# Antibody substitutions against a hemerythrin domain-containing protein

The antibody Fv covered a mostly helical face of the target, a hemerythrin domain-containing protein from the Terrabacteria group. Charged side chains dominated this surface, with aromatic and aliphatic patches among them. All structures and effects on binding came from computational prediction, and none was measured.

Target sequence: MCEYCGCRRIPEIERLGREHESIVEIADEAYAQRDDRAARNALLDRLREALVPHAEREERGVFAEARRVGMGGWYVADLEDDHRRFKEVLDDPASLDVPAMVRLLEDLDRHIAIEEYEVFPAAVARFDEDQWNAIDARG

Starting design: VH: EVQLVQSGAEVKKPGESLRISCKGSGYKSKRYYITWVRQMPGKGLEWMGRIYSRYLYTNYSPSFQGHVTISADKSISTAYLQWSSLKASDTAMYYCARSDEKLLSVLVYWGQGTLVTVSS VL: DIQMTQSPSSLSASVGDRVTITCRASQSVRFYLNWYQQKPGKAPKLLIYAIFNLQSGVPSRFSGSGSGTDFTLTISSLQPEDFATYYCQQTIYSDSITFGQGTKVEIK

Computed backbone of the complex, before any changes:
């Protein structure tokens, strides 16, 4: 993920990246099991369990700091809207038909790409060590 | 470099079936859409539909739902656009286009086009 | 479905002119707005993605602006190679993707 920087790795970005990898693995499993509704829905519950704390960490950390310093405001607002929509859809996985589930998973992939290729590199370039320490303190 | 090479021009009659292809090369990522775009003679670009390589799931424009089939073969990175029964109004240029990992919703790479002519 | 309306449908301009093309969406498309250029007999080419980001190799005389429902492509000083048709495209949802009808820029 942060391979493009060529500088030191930022612990918060590394953690968020590992969380993205875990989320993507659960999403792949849910898609693979799409025709077994019980297995699929259990995996979508696991996806929600991974996604919600991850989204909250982003919103109180990198996103809040980005807003405070005026960085990438249009990305952050749209990404937070995505988080709300994902949480709402995942509140009732039994209501999803396969097309709706696939749309969610595709939108999640697009969302993660924006974070990894636009927001996180901008944060690495713009935030100083005090800002990263503040993010870590908010935990 | 990503390259998309489409199959050659076709001349068909109404009611015939047709499948055209879009073969990609130079890929490093498995995360991409292949999109089909129609351009009728003298007209603008129309999104027909797309397939996501990761899930092989297709989305169609309402205008093309039920009229065409989009599919892909991951082992050779080829996507297909298929009609079971062509109409004269299907006469058009057909482009395939591809996203990349960073720009999933953007048509970054384009094929050269396949001219399809349907006439009696 | 989201309608994308470009204005004007065509225009005539001279080399060196500032050219402005607008694109209006029937509802907000957030930042999911792209611009393409197509020359006669050629496949389209990506110019701008996410409203204002120039694709690699696109000259700096091209710029994009706007937000939500109203977007603009600007060519600050038209060059001979810029005579083409330009399309906006929205991609906000995976099952709702539409192009504008196109704007043809011709030499005067």
């Amino acid at each position: 993920m942060c391979e493009y920087c060529g500088c030191r790795r930022i612990p918060e970005i590394e953690r968020l990246g590992r969380e993205h990898e875990s989320i993507v693995e659960i999403a792949d499993e849910a898609y693979a099991q799409r025709d077994d509704r019980a297995a699929r829905n259990a995996l979508l519950d696991r996806l929600r369990e991974a996604l919600v704390p991850h989204a909250e960490r982003e919103e109180r950390g990198v996103f809040a700091e980005a807003r405070r310093v005026g960085m990438g405001g249009w990305y952050v607002a749209d990404l937070e809207d995505d988080h709300r929509r994902f949480k709402e859809v995942l509140d009732d996985p039994a209501s999803l038909d396969v097309p709706a589930m696939v749309r969610l998973l595709e939108d999640l992939d697009r969302h993660i790409a924006i974070e990894e290729y636009e927001v996180f590199p901008a944060a690495v370039a713009r935030f100083d060590e005090d800002q990263w320490n503040a993010i870590d303190a908010r935990g | 470099e990503v390259q998309l090479v489409q199959s050659g021009a076709e001349v068909k009659k109404p009611g015939e079936s047709l499948r055209i292809s879009c073969k990609g090369s130079g890929y490093k990522s498995k995360r991409y859409y292949i999109t089909w775009v129609r351009q009728m003679p003298g007209k603008g670009l129309e999104w027909m539909g797309r397939i996501y390589s990761r899930y092989l799931y297709t989305n169609y424009s309402p205008s093309f739902q039920g009229h065409v089939t989009i599919s892909a073969d991951k082992s050779i990175s080829t996507a297909y656009l298929q009609w079971s029964s062509l109409k004269a109004s299907d006469t058009a240029m057909y482009y395939c286009a591809r996203s990349d990992e960073k720009l999933l919703s953007v048509l970054v790479y384009w094929g050269q086009g396949t001219l399809v002519t349907v006439s009696s | 479905d989201i309608q994308m309306t470009q204005s004007p449908s065509s225009l005539s301009a001279s080399v060196g002119d500032r050219v402005t093309i607008t694109c209006r969406a029937s509802q907000s498309v957030r930042f999911y707005l792209n611009w393409y250029q197509q020359k006669p007999g050629k496949a389209p080419k990506l110019l701008i993605y996410a409203i204002f980001n120039l694709q690699s190799g696109v000259p700096s005389r091209f710029s994009g602006s706007g937000s939500g429902t109203d977007f603009t492509l600007t060519i600050s000083s038209l060059q001979p190679e810029d005579f083409a048709t330009y399309y906006c495209q929205q991609t906000i949802y995976s099952d709702s993707i539409t192009f504008g009808q196109g704007t043809k820029v011709e030499i005067k």

Residues were numbered sequentially along each chain, without an antibody numbering scheme. Binder residues are marked heavy or light.

## Round 1: heavy K30T and light R30G

The variant with heavy K30T and light R30G was predicted to bind far better than the start, and both substitutions were kept. Heavy position 30, in CDR-H1, made no steady contact as either residue. Light R30, in CDR-L1, had formed salt bridges with target D78 and D82 and a hydrogen bond to the D78 backbone, whereas glycine only grazed D78.

Its neighbours took over: light F31 gained a backbone hydrogen bond to target D78, light Y32 bonded to target D82, and light Y93 met target R85. Removing the long arginine may have let the loop settle closer, though this round could not separate the substitutions.

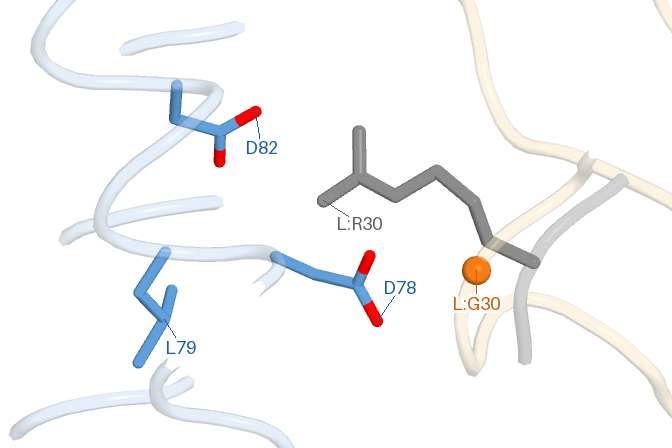
Light R30G near target D78, L79 and D82, with the old side chain gray, the new one orange and target residues blue. In every panel, a dashed line is a polar contact in that particular model; the text goes by what most predictions agree on, which may be fewer bonds.

## Round 2: light T91D

With light T91D, the model had the variant outperforming the best design so far, so it was carried forward. This CDR-L3 position kept its backbone hydrogen bond to target R110 and added a salt bridge, the likely source of the gain. Light Y32 and I92 lost their contacts with that arginine, while heavy Y33 moved against it and light S94 reached target R103 and E106.

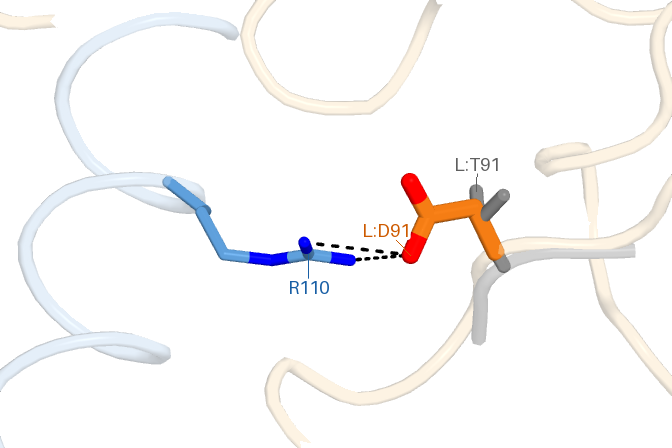
Light T91D beside target R110.

## Round 3: heavy Y33Q and heavy K102V

In silico, heavy Y33Q with heavy K102V lowered affinity, and the pair was dropped. Heavy Y33 had hydrogen-bonded to target E106 and lain against E106 and R110; glutamine held neither. In CDR-H3, valine touched target Y117 as lysine had. New salt bridges from heavy R31 to target D109 and heavy R50 to target E106 apparently did not compensate, and either substitution could have caused the decline.

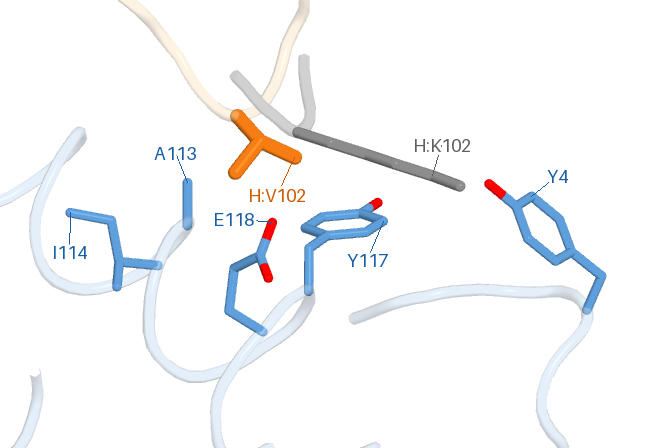
Heavy K102V near target Y4, A113, I114, Y117 and E118.

## Round 4: heavy K102V

Per the model, heavy K102V alone moved binding downward, and lysine stayed. Both residues rested on target Y117, so the contacts did not explain the loss. Lysine's reach or its charge near target E118 may have mattered. The previous decline therefore could not be pinned on heavy Y33Q.

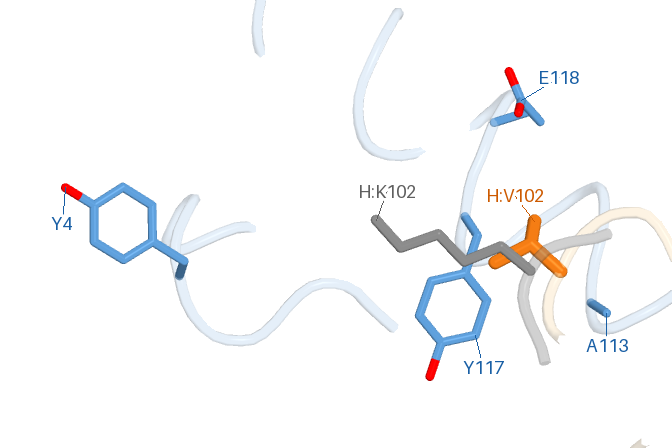
Heavy K102V beside target Y4, A113, Y117 and E118.

## Round 5: heavy S105G and light F31I

Given heavy S105G and light F31I, the binder was predicted to bind about as well as before, and neither was adopted. Glycine gave up the serine's hydrogen bond to target R110. Isoleucine kept the contact with target Y75 and the backbone bond to D78, but lost the ring's packing against D78 and I114. The lost contacts seemed dispensable, unless the substitutions offset each other.

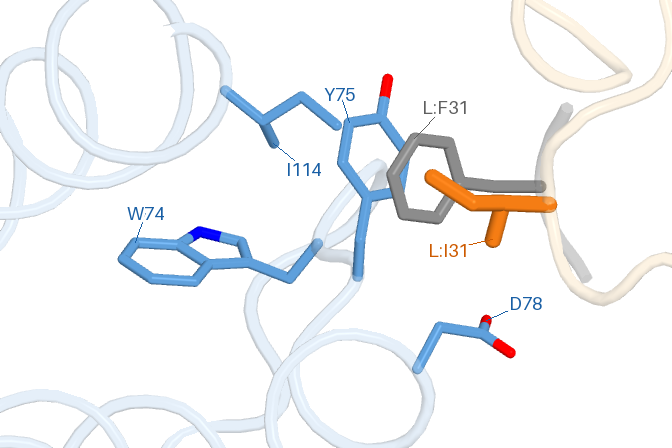
Light F31I among target W74, Y75, D78 and I114.

## Round 6: heavy T30K

Heavy T30K was expected to leave affinity essentially intact, so threonine remained. Neither residue engaged the target steadily, although heavy E101 gained a hydrogen bond to target Y117. Because this reversed one substitution from round 1 at no evident cost, it pointed to light R30G as the source of that gain.

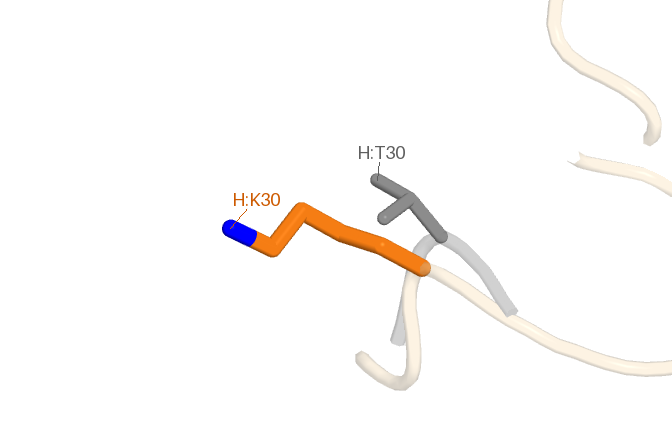
Heavy T30K, with no target residue close enough to be drawn.

## Round 7: heavy Y57N and light N53K

The variant carrying heavy Y57N and light N53K was computed to bind better and became the best design so far. In CDR-H2, asparagine preserved the tyrosine's contact with target V102 and added a hydrogen bond to E106. In CDR-L2, the asparagine had only brushed target Y75, while lysine formed a salt bridge with E118.

Heavy Y55 also reached target V102 and heavy N59 bonded to target R103, though light Y93 and S94 lost some contacts. Each substitution gave a target glutamate a partner, so either or both may have helped.

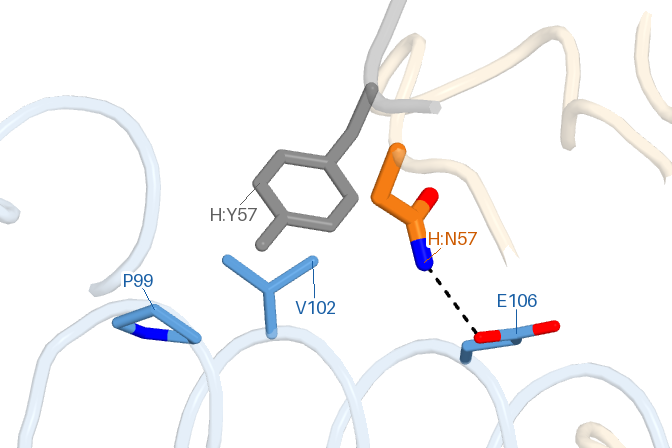
Heavy Y57N near target P99, V102 and E106.

## Round 8: heavy R54K and light D91E

With heavy R54K and light D91E, the variant roughly matched the best design so far in predicted binding and was set aside. Lysine retained the salt bridges to target D28 and D109, and glutamate retained the salt bridge and backbone bond to target R110. Nearby contacts shifted, mostly around R110, but preserving the charges appeared sufficient.

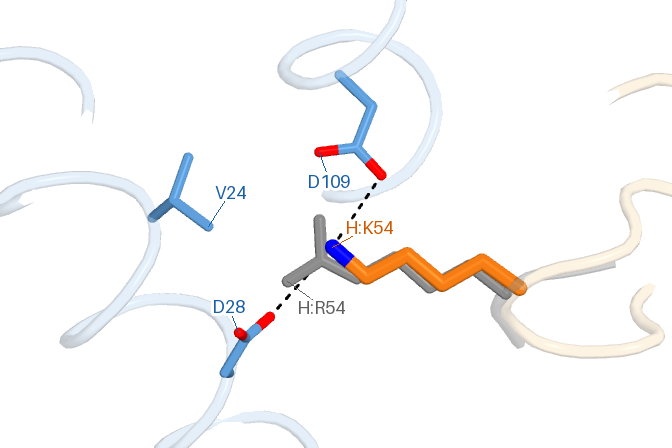
Heavy R54K near target V24, D28 and D109.

## Round 9: light F52S and light S94T

In silico, light F52S with light S94T reduced affinity, and both were discarded. Light F52 had leaned on target W74, a contact the small serine could not hold. Threonine reproduced the contacts of light S94 with target E106, D107 and R110, but heavy N59 and light D95 lost contacts with target R103. The missing aromatic pairing was a plausible cause, as was the disturbance around R103.

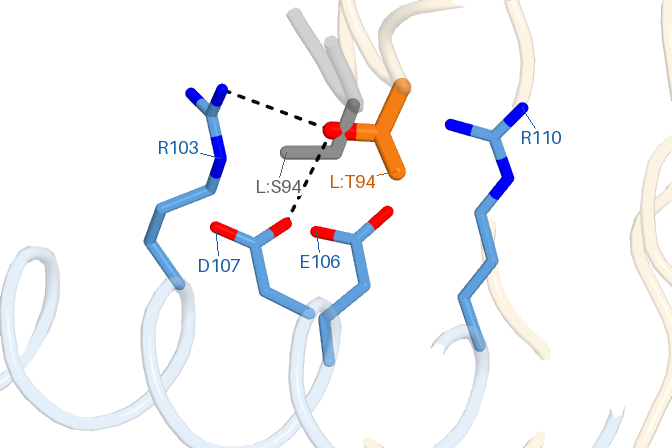
Light S94T among target R103, E106, D107 and R110.

## Round 10: heavy Y52I and heavy Y55T

Modelled binding fell sharply after heavy Y52I and heavy Y55T, and the pair was rejected. Heavy Y52 had lain against target E106 and D109 and hydrogen-bonded to D109. Heavy Y55 had covered target Y31, V102, L105 and E106, with a backbone bond to Y31. The variant could not be placed reliably on the target. Smaller, branched side chains probably could not replace these broad rings, though their separate effects were unresolved.

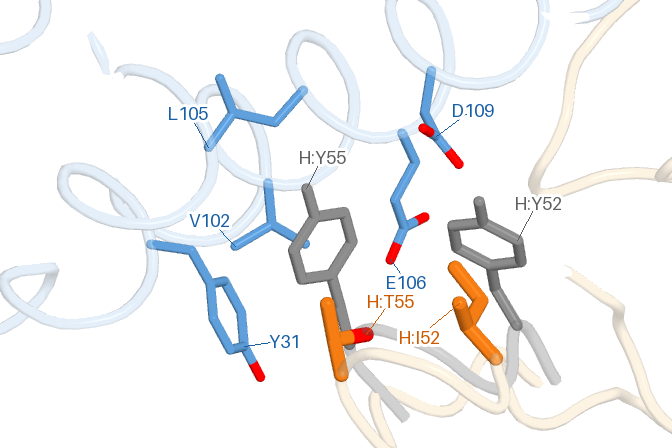
Heavy Y55T and Y52I near target Y31, V102, L105, E106 and D109.

## Round 11: heavy Y55K

Given heavy Y55K, the binder was predicted to bind far worse, and tyrosine was retained. Again no dependable bound structure emerged, this time from a single substitution. Despite acidic residues nearby, a flexible, charged chain seemed a poor replacement for a ring on the hydrophobic patch of target Y31, V102 and L105.

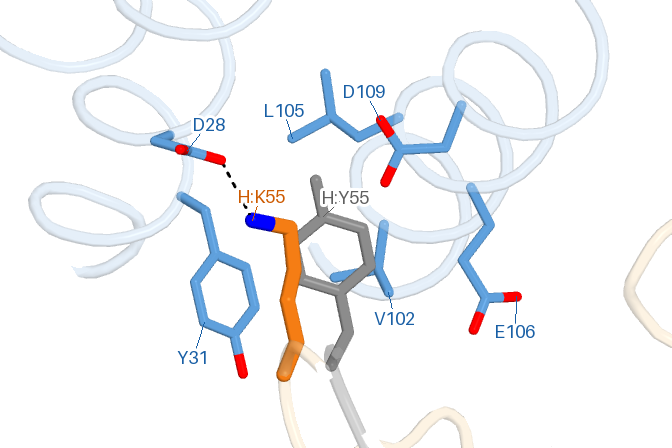
Heavy Y55K near target D28, Y31, V102, L105, E106 and D109.

## Round 12: heavy R50Y and heavy N59Y

Heavy R50Y with heavy N59Y was expected to lower affinity and was not taken forward. Tyrosine at heavy 50 removed a positive charge close to target R110 and hydrogen-bonded to E106. Tyrosine at heavy 59 replaced a hydrogen bond to target R103 with packing. Meanwhile, light D91 lost its salt bridge to target R110 and light S94 came away from target E106. The added bulk may have disturbed CDR-L3, outweighing any relief of repulsion.

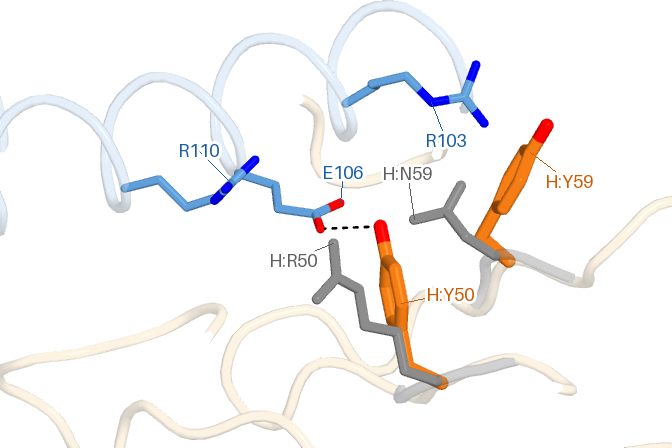
Heavy R50Y and N59Y near target R103, E106 and R110.

## Round 13: heavy Y52D and heavy L104E

The variant with heavy Y52D and heavy L104E was computed to bind far worse and was dropped. No trustworthy arrangement of the complex was found. Aspartate replaced a ring that had touched target E106 and D109, and glutamate replaced a leucine resting on target R110, next to D109. Charge repulsion and lost packing were likely explanations, but neither substitution was tested alone.

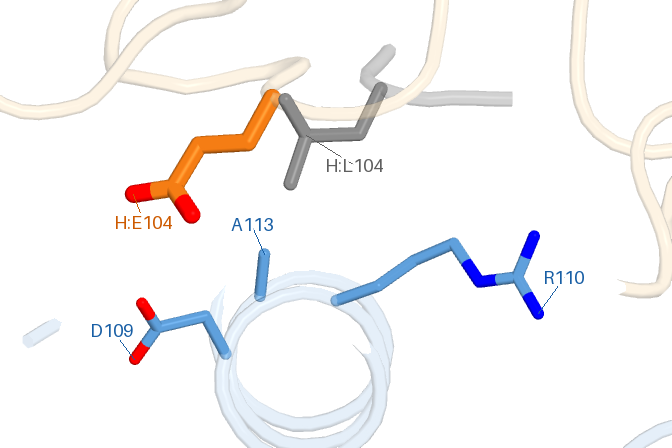
Heavy L104E near target D109, R110 and A113.

## Round 14: heavy R54K

With heavy R54K alone, predicted binding stayed about level with the best design so far, and arginine was kept. Lysine again bridged target D28 and D109. It no longer packed against D109, but heavy R31 did, and heavy Y55 lost its backbone bond to target Y31 without evident cost. Together with round 8, this suggested that light D91E had also been close to neutral.

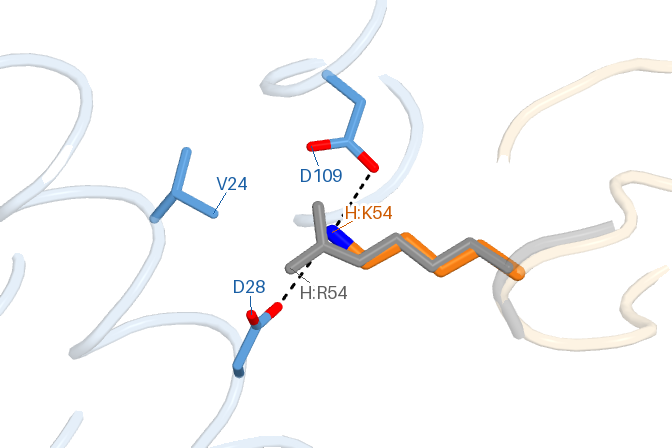
Heavy R54K beside target V24, D28 and D109.

## The final design

The best design overall came from round 7 and carried heavy K30T and Y57N with light R30G, N53K and T91D. It was predicted to bind far better than the start, with a confidently modelled interface.

Final design: VH: EVQLVQSGAEVKKPGESLRISCKGSGYKSTRYYITWVRQMPGKGLEWMGRIYSRYLNTNYSPSFQGHVTISADKSISTAYLQWSSLKASDTAMYYCARSDEKLLSVLVYWGQGTLVTVSS VL: DIQMTQSPSSLSASVGDRVTITCRASQSVGFYLNWYQQKPGKAPKLLIYAIFKLQSGVPSRFSGSGSGTDFTLTISSLQPEDFATYYCQQDIYSDSITFGQGTKVEIK

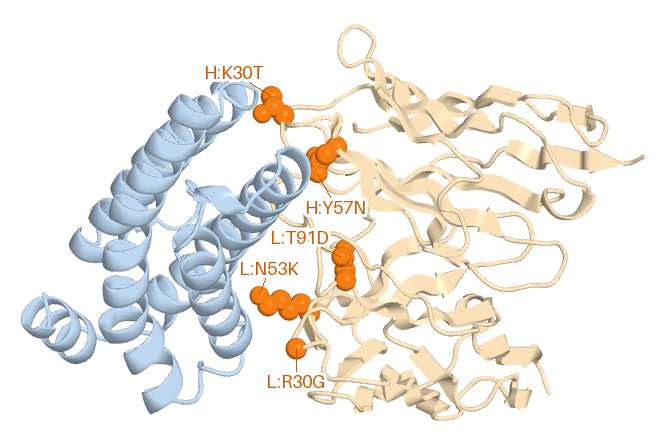
The final complex, with the target pale blue, the binder pale orange and side chains that differ from the start shown as orange spheres.

## What this target wanted from a binder

The predictions favored an aromatic ring at heavy 55 over target Y31, V102 and L105, and an acid at light 91 facing target R110. Aspartate or glutamate served there, just as arginine or lysine served at heavy 54 against target D28 and D109. Lysine was preferred to valine at heavy 102, and glycine apparently to arginine at light 30.

Evidence from paired substitutions was less certain. It favored asparagine at heavy 57 for target E106, lysine at light 53 for target E118, and keeping heavy Y52 and light F52. Heavy 30 was tolerant, as heavy 105 and light 31 seemed to be.

The predictions argued against shrinking the CDR-H2 tyrosines at heavy 52 and 55 together, putting lysine at heavy 55, adding acids at both heavy 52 and 104, or placing tyrosines at both heavy 50 and 59. Individual contacts were an incomplete guide: giving up salt bridges accompanied a large predicted gain when neighbouring residues engaged the target instead.